Nanobody mutations against a bacterial DUF6194 domain-containing protein

Target sequence: MTEDEIRRLLSGSPSVQVQVATCGDGSPEMAWGDTFFFTRDEHGMARKMPFATIVTKDYRGFDMASKLDRGGLFRLNIELGREAFTELFGFAPRELEKRRGDIDYAALDIWFPHPIYGAQGWSSIINPSSASAERAKALLALARERSLKRGG

Starting nanobody: QVQLVESGGALVQPGGSLRLSCAASGFTYFGSFIRWYRQAPGKEREWVATIADTGDIAAYEDSVKGRFTISRDDARNTVYLQMNSLKPEDTAVYYCAKFYWDSERRLLAESWGQGTQVTVSS

A model of the two together, with the target as the first chain:
Amino acid sequence: MTEDEIRRLLSGSPSVQVQVATCGDGSPEMAWGDTFFFTRDEHGMARKMPFATIVTKDYRGFDMASKLDRGGLFRLNIELGREAFTELFGFAPRELEKRRGDIDYAALDIWFPHPIYGAQGWSSIINPSSASAERAKALLALARERSLKRGG
Amino acid sequence: QVQLVESGGALVQPGGSLRLSCAASGFTYFGSFIRWYRQAPGKEREWVATIADTGDIAAYEDSVKGRFTISRDDARNTVYLQMNSLKPEDTAVYYCAKFYWDSERRLLAESWGQGTQVTVSS
Repeated sequence: MTEDEIRRLLSGSPSVQVQVATCGDGSPEMAWGDTFFFTRDEHGMARKMPFATIVTKDYRGFDMASKLDRGGLFRLNIELGREAFTELFGFAPRELEKRRGDIDYAALDIWFPHPIYGAQGWSSIINPSSASAERAKALLALARERSLKRGG
Repeated sequence: QVQLVESGGALVQPGGSLRLSCAASGFTYFGSFIRWYRQAPGKEREWVATIADTGDIAAYEDSVKGRFTISRDDARNTVYLQMNSLKPEDTAVYYCAKFYWDSERRLLAESWGQGTQVTVSS
């Protein structure tokens, strides 16, 4: 899957707002080119927190474990919550700290807990292949529905 | 909305120690992180250390690792940079910056302090 394919997939739903960080929107340069996906409330207003994101580079000193600066890479991040996270990884988010040594956060086309927000139930995949596309679509739909229900 | 004030910069001798403070005020929702940067005259600003708002993650640039320690006092909303074994190349203006999710604007935002001068005499 490409970044544009993921954006197109989600922007096809009227309940989703897709936002790409750009120069001049008030975001810092380190964020430019990243994508944020929000659900909309019953009044059409985007929720304050995204349910999924796409990041395209390392955030030095903070979010660097995926080594995204190798060129041509992006990481899709999805807020799964406790149950879907546990089903995907075989352990609960609160158990992540005991497992960090077993995780390759730089692996391509492999699901892993978000390097920073995994303990809050976020998952990640770098450059999902066509073989991962059905799983990615299912998890994005789950996160979207979870976000819609959470705010009402 | 987020305001930061650095303090503690001084003139010190090589091998000396200094503790910088970054008082952060204002409100944040999503996890945030505070970073120390430094800028020597005529050079680009460079990252020094990071501490996450929720506590357990601290990271350091290689040249300061083992000499500098970042920490925080949540009760006072203050982040500290303890600098030991100071060298002339550590001479710079030191800035703290807070990176946070601005939920009203729905974007990652940054706030910077004004900087504090550290001079290590050769």

The site on this DUF6194 domain-containing protein is built mostly from loops, around Asp25 to Pro28, Ala46 to Pro50, Tyr59 to Phe62, and Tyr117. The target's strands contribute Gln19, Phe36 and Phe38, and a helix supplies Met30 and Ala31. The nanobody meets it with three binding loops, CDR1 to CDR3, and its framework Trp47. Numbering is sequential along each chain, with no antibody scheme applied.

All structures and binding outcomes here are computed predictions, not measurements. Each mutant is made from the running best, initially the starting nanobody, and compared with it.

1. Does changing the binder's Phe33 to Leu and Ser103 to Phe compromise binding? Yes, predicted binding is severely compromised. In the running best, Phe33 in CDR1 rests against target Phe62, and Ser103 in CDR3 against target Lys48. The mutant cannot be placed reliably on the target, so its contacts are unknown, and neither mutation can be blamed alone.

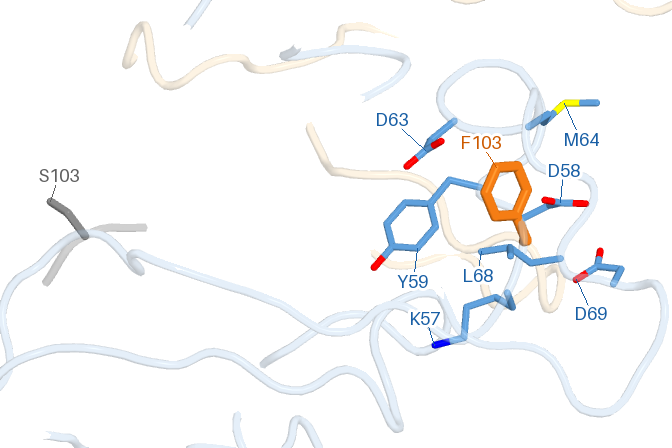
Ser103 to Phe, overlaid on the earlier pose, with the old side chain gray, the new one orange, and target residues including Lys57, Asp58 and Tyr59 blue. Each close-up shows one of several predicted models, with close polar atoms joined by dashes; some don't hold up in repeat predictions, and the text doesn't count them.

2. I need a binder at least as good as the running best. Does Arg106 to Ser with Leu107 to Ile, both in CDR3, clear that bar? It probably falls short in the prediction. Arg106 lies against target Phe38 and Ala46 and hydrogen-bonds to the target backbone at Ala46 and Arg47. Serine gives these up, keeping the backbone bond to target Gln19 and adding a bond to target Gln17. Position 107 shifts from target Gly26 and Ser27 to Asp25 and Gly26, and the binder's Glu104 loses its salt bridge.

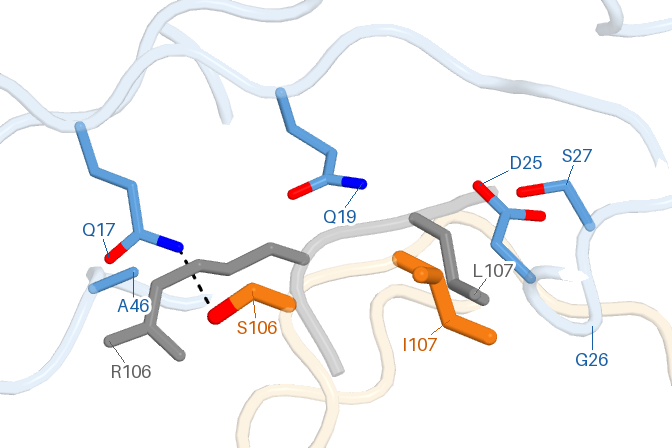
Arg106 to Ser and Leu107 to Ile near target Gln17, Gln19, Gly26 and Ala46, with the old binder overlaid on the new pose.

3. Is Glu104 to Trp something I'd regret ordering, binding-wise? Probably; predicted binding gets far worse. This CDR3 glutamate forms a salt bridge with target Lys48, and the mutant has no dependable pose. Losing the charge pair, adding a bulky ring, or both may be responsible.

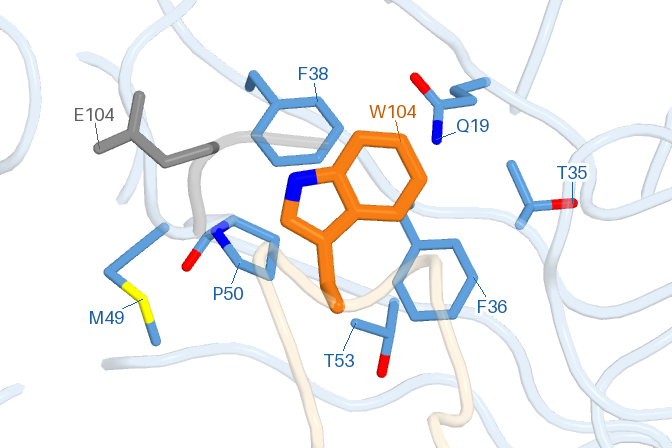
Glu104 to Trp, overlaid on the earlier pose, with target Phe36, Phe38, Met49 and Pro50.

4. Does Leu108 to Ser compromise binding? Yes, modelled binding suffers badly. Leu108 in CDR3 nestles among target Pro28, Met30, Ala31 and Tyr59, whereas the serine mutant yields no convincing complex. A small polar side chain is likely a poor partner for this largely nonpolar patch.

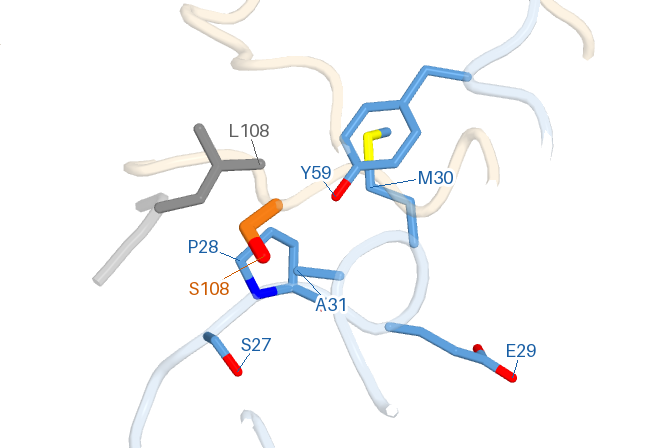
Leu108 to Ser, overlaid on the earlier pose, with target Pro28, Met30, Ala31 and Tyr59.

5. Does the mutant with Arg105 to His and Leu107 to Ser at least match the running best? No, it is predicted to fall far short. Of these CDR3 residues, Arg105 only grazes target Gln19, Asp25 and Gly26, while Leu107 sits against target Gly26 and Ser27. Losing the leucine's packing is a plausible cause, but the mutant's position is uncertain and the mutations are not separated.

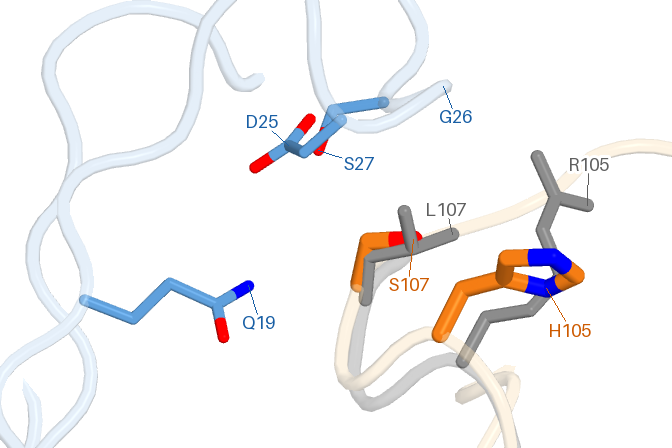
Arg105 to His and Leu107 to Ser beside target Gln19, Asp25, Gly26 and Ser27.

6. Would I regret ordering Thr50 to Gln with Arg106 to Asp? Probably; computed binding is much weaker. Thr50 in CDR2 touches target Gly61 and hydrogen-bonds to its backbone, while Arg106 reaches the backbone of target Ala46 and Arg47. No reliable pose emerges for the mutant. Short, negative aspartate cannot donate hydrogen bonds as arginine does, and glutamine may crowd its site.

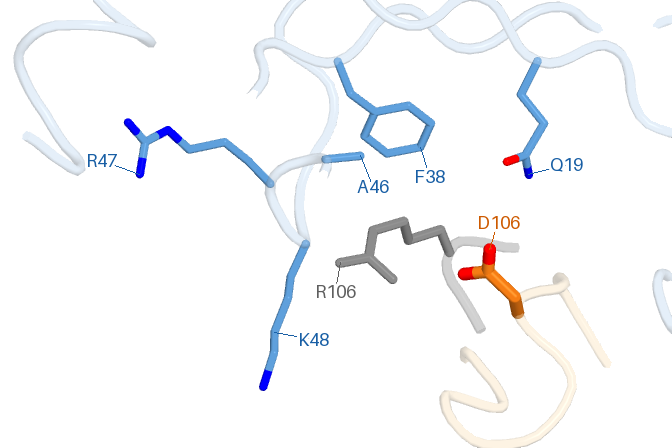
Arg106 to Asp, overlaid on the earlier pose, with target Phe38, Ala46 and Arg47.

7. Do Leu108 to Pro and Ala109 to Arg, in CDR3, compromise binding? They don't; they are predicted to strengthen it, and both enter the running best. Pro108 keeps target Pro28 and Ala31 as neighbors and trades target Met30 and Tyr59 for Ser27 and Phe36. Where Ala109 only brushes target Pro28, Arg109 lies against target Gly26 and hydrogen-bonds to its backbone. The binder also gains backbone bonds from its Gly31 to target Tyr117 and its Arg105 to target Gln19. Proline may stiffen the loop while arginine fastens it, though the credit belongs to the pair.

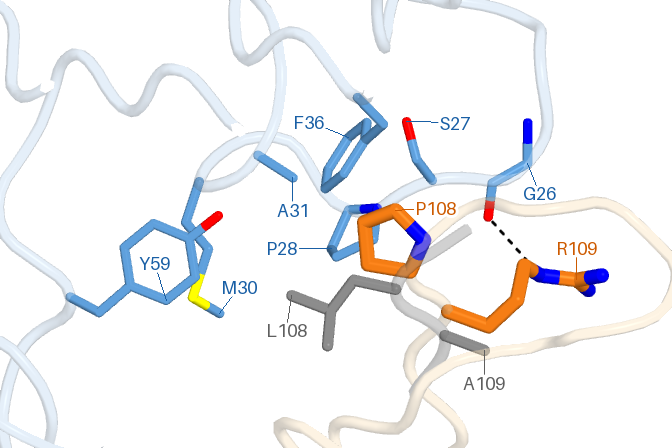
Leu108 to Pro and Ala109 to Arg among target Gly26, Ser27, Pro28, Ala31 and Phe36.

8. With the running best as the bar, does Phe30 to Leu plus Leu107 to Thr clear it? No, predicted binding falls short. Phe30 in CDR1 contacts target Met49, Tyr117 and Trp122, of which leucine keeps only Met49. Leu107 now covers target Gln19, Ala21 and Asp25, whereas threonine merely skims target Asp25 and Ser27. Both smaller side chains appear to give up useful packing.

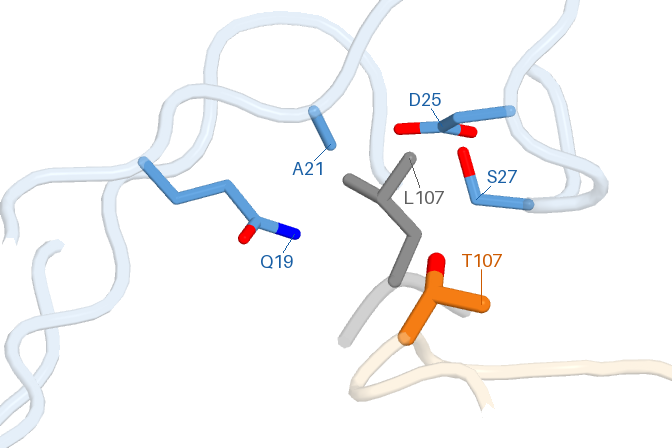
Leu107 to Thr beside target Gln19, Ala21, Asp25 and Ser27.

9. Is Phe30 to Trp with Thr54 to Val an order I'd regret? No, it improves predicted binding and becomes the running best. Trp30 retains target Met49 and Tyr117, though not Trp122. In CDR2, Thr54 hardly reaches target Gln120, but Val54 settles against target Ile116 and Tyr117. Swapping a hydroxyl for a methyl plausibly suits these hydrophobic neighbors, although neither mutation is tested alone.

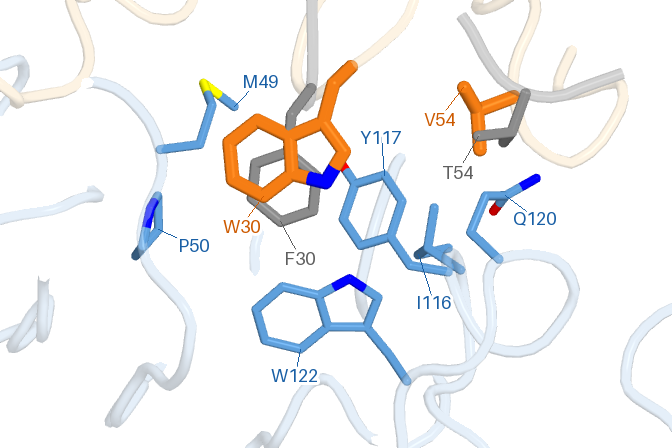
Phe30 to Trp and Thr54 to Val with target Met49, Ile116, Tyr117 and Trp122.

10. Does Trp30 to Phe with Leu107 to Lys compromise binding? Yes, binding is predicted to weaken. Phe30 keeps target Tyr117 and exchanges target Met49 for Trp122. Lys107 hydrogen-bonds to the backbone of target Asp25 but loses the leucine's packing. Hydrogen bonds from binder Arg35 to target Arg60 and from binder Arg105 to target Gln19 also disappear, so the new bond seems insufficient compensation.

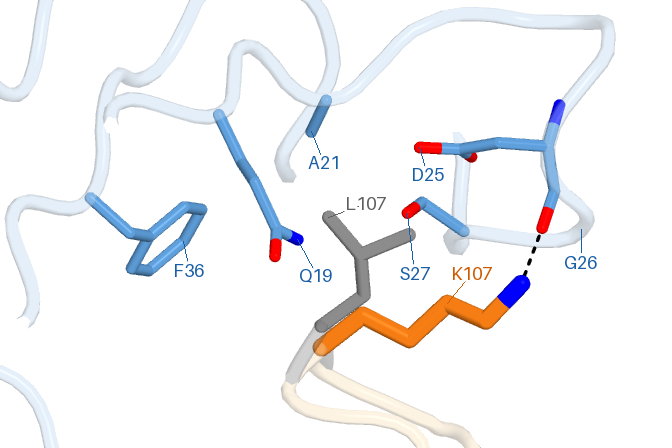
Leu107 to Lys beside target Gln19, Ala21 and Asp25.

11. Is a binder with Arg106 to Gln and Pro108 to Val at least as good as the running best? No, its computed binding is far poorer. Arg106 holds the target loop at Ala46 and Arg47, and Pro108 fits against target Ser27, Pro28, Ala31 and Phe36. The mutant finds no trustworthy placement. Glutamine's shorter reach, valine's freer backbone, or both could explain this.

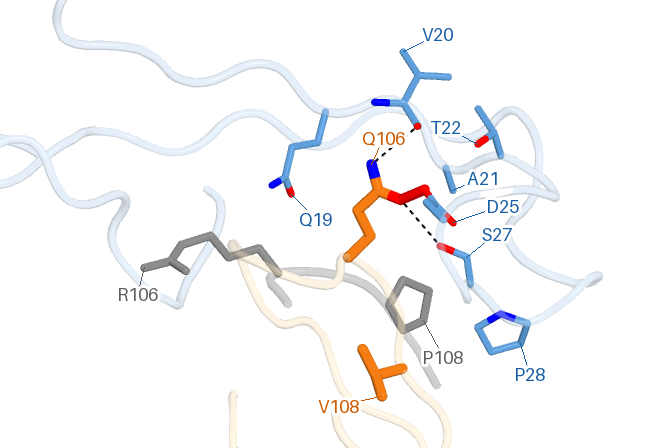
Arg106 to Gln and Pro108 to Val with target Gln19, Ala21, Ser27 and Pro28.

12. Would I regret ordering Tyr29 to Gln with Glu110 to Tyr? Probably; modelled binding gets worse. Position 29 in CDR1 makes no lasting target contact with either side chain. In CDR3, Tyr110 keeps the glutamate's contact with target Pro28 and adds target Met30, while binder Val54 loses target Ile116. These contacts do not clearly explain the decline.

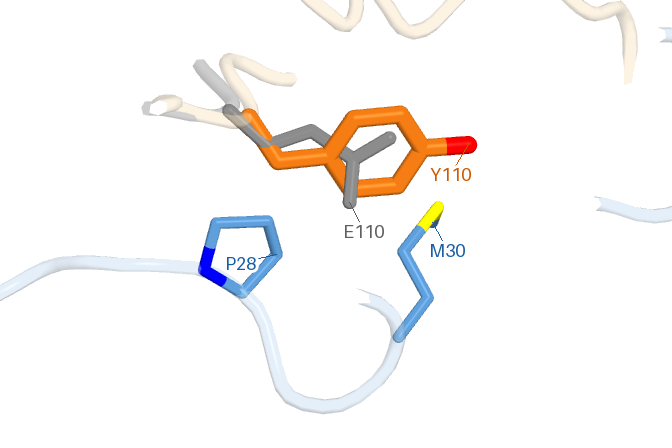
Glu110 to Tyr beside target Pro28 and Met30.

13. Do Phe33 to Val and Glu110 to Lys compromise binding? No, predicted binding is about the same, and the running best stays as it is. Val33 keeps target Phe62 but loses target Tyr59, and position 110 touches target Pro28 with either charge. New contacts, from binder Tyr29 to target Met49 and binder Val54 to target Phe62, may offset the loss.

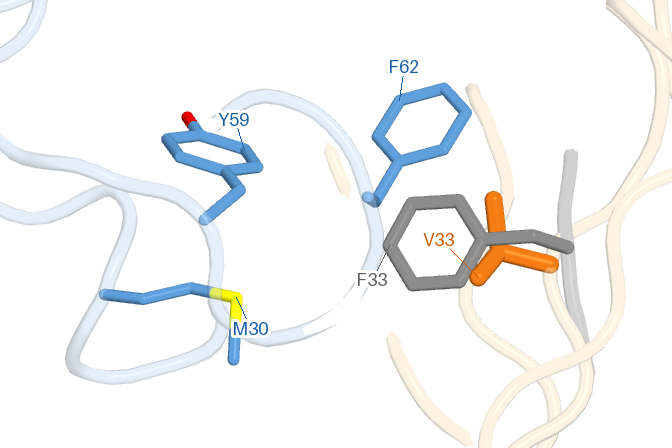
Phe33 to Val with target Met30, Tyr59 and Phe62.

14. I need to match the running best. Does Trp30 to Phe with Pro108 to Leu manage that? No, it is predicted to miss by a wide margin. Phe30 keeps target Met49 and Tyr117. Leu108 holds target Pro28 and gains Tyr59, but gives up target Ser27, Ala31 and Phe36, and binder Arg105 loses its backbone bond to target Gln19. This suggests that proline helps shape the loop, though the change at position 30 may also matter.

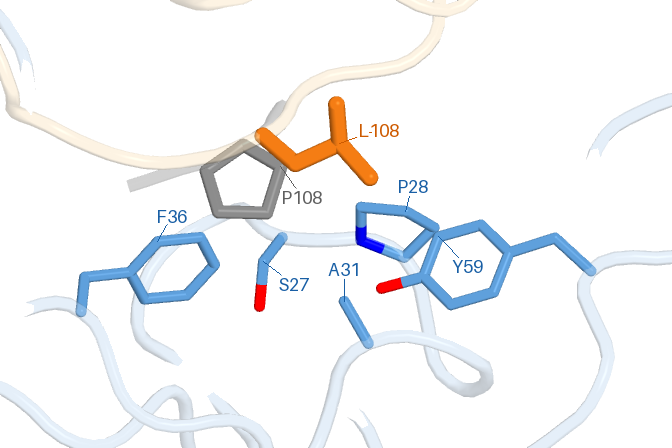
Pro108 to Leu among target Ser27, Pro28, Ala31, Phe36 and Tyr59.

15. Is Phe99 to Arg with Leu107 to Phe something I'd regret ordering? Probably; expected binding drops sharply. Phe99 in CDR3 lies against target Pro28, Met30 and Tyr59, and Leu107 against target Gln19, Ala21 and Asp25. The mutant's pose is too uncertain to read. Arginine may bring charge into a nonpolar patch, and a rigid ring may fit poorly at 107.

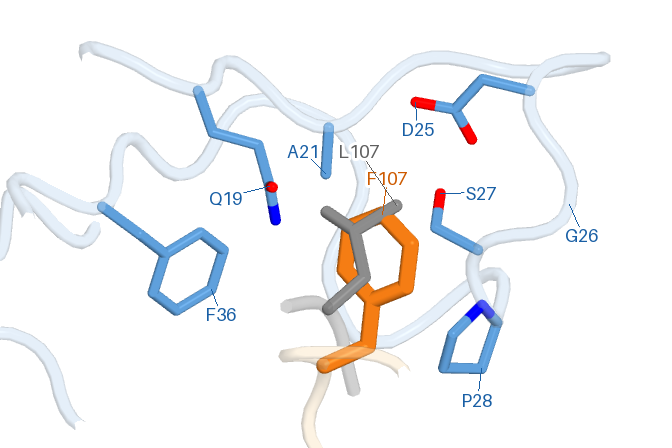
Leu107 to Phe beside target Gln19, Ala21 and Asp25.

16. Does Thr50 to Ile with Arg109 to Ile compromise binding? Yes, heavily, according to the prediction. Ile50 keeps target Gly61 and adds target Phe62. Ile109 still touches target Gly26, but its side chain cannot hydrogen-bond there, and binder Arg35 loses its bond to the backbone of target Arg60. Extra hydrophobic contact apparently does not replace these polar links.

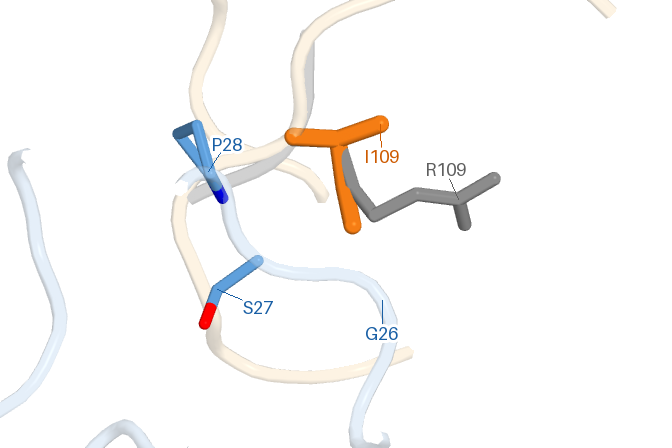
Arg109 to Ile beside target Gly26, Ser27 and Pro28.

17. Does Gly31 to Met clear the bar set by the running best? Yes, it surpasses it in predicted binding and is carried forward. Gly31 in CDR1 only brushes target Tyr117, whereas Met31 forms a backbone hydrogen bond to it and extends to target Phe36 and Tyr59. Binder Tyr29 also engages target Tyr117, and binder Trp30 reaches target Thr53. The flexible, nonpolar side chain seems to fill space that glycine leaves empty.

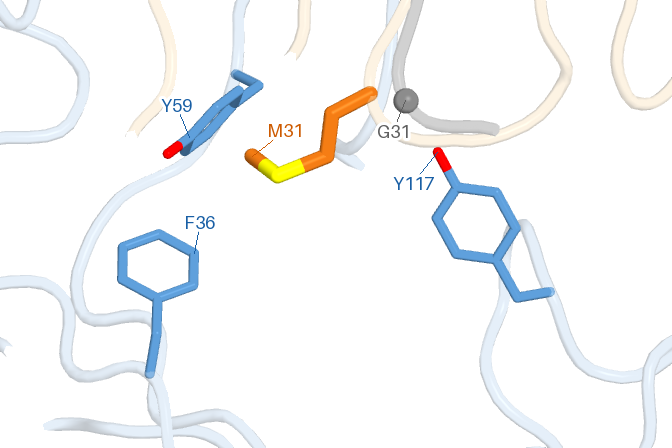
Gly31 to Met with target Phe36, Tyr59 and Tyr117.

18. Would I regret ordering Thr50 to Ala with Trp101 to Asp? Probably; predicted binding is far worse. Thr50 touches target Gly61, while Trp101 in CDR3 spans target Phe36, Phe38 and Pro50 and hydrogen-bonds to the backbone of target Lys48. The mutant gives no credible complex. Replacing that large ring with a small acid is the likelier cause, but it is not tested alone.

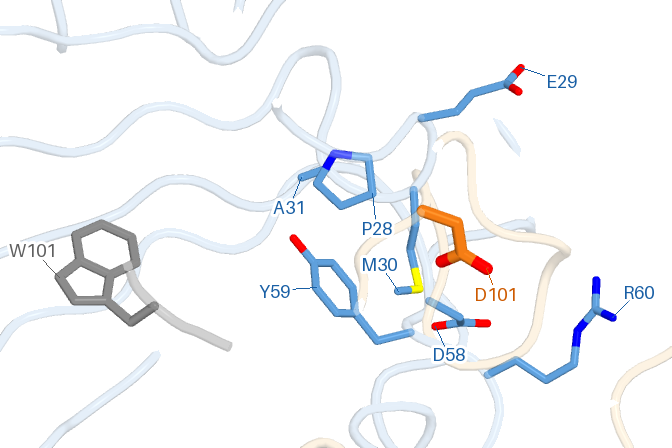
Trp101 to Asp, overlaid on the earlier pose, with target Pro28, Met30 and Tyr59.

The best design overall is mutant 17, which is predicted to bind far better than the start. It carries Phe30 to Trp, Gly31 to Met, Thr54 to Val, Leu108 to Pro and Ala109 to Arg.

Its sequence: QVQLVESGGALVQPGGSLRLSCAASGFTYWMSFIRWYRQAPGKEREWVATIADVGDIAAYEDSVKGRFTISRDDARNTVYLQMNSLKPEDTAVYYCAKFYWDSERRLPRESWGQGTQVTVSS

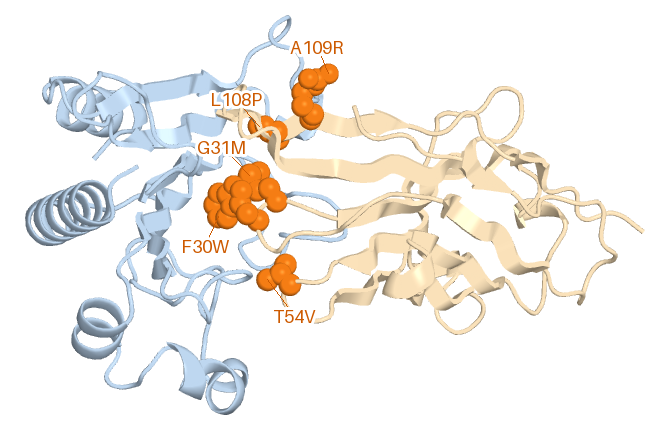
The whole final complex, with the target pale blue, the binder pale orange, and side chains that differ from the start as orange spheres.

For this target, the predictions favor a binder that covers its hydrophobic surface with large nonpolar side chains. That means Trp30 against target Met49 and Tyr117, Met31 against target Phe36 and Tyr59, Phe99 against target Met30, and Trp101 against target Phe36 and Phe38. Smaller nonpolar residues complete the fit: Val54 at target Ile116, Leu107 at target Ala21, and Pro108 at target Pro28.

They also favor polar anchors in CDR3, with an acid at 104 facing target Lys48, and arginines at 106 and 109 reaching the backbone of target loops. Only binder positions 31, 104 and 108 are tested singly, so the other preferences are less certain.

The predictions disfavor serine at 108, tryptophan in place of the acid at 104, charge at 99 or 101, polar residues at 107, and shorter replacements for either anchoring arginine. Binder positions 33 and 110 look more forgiving, at least when valine and lysine arrive together.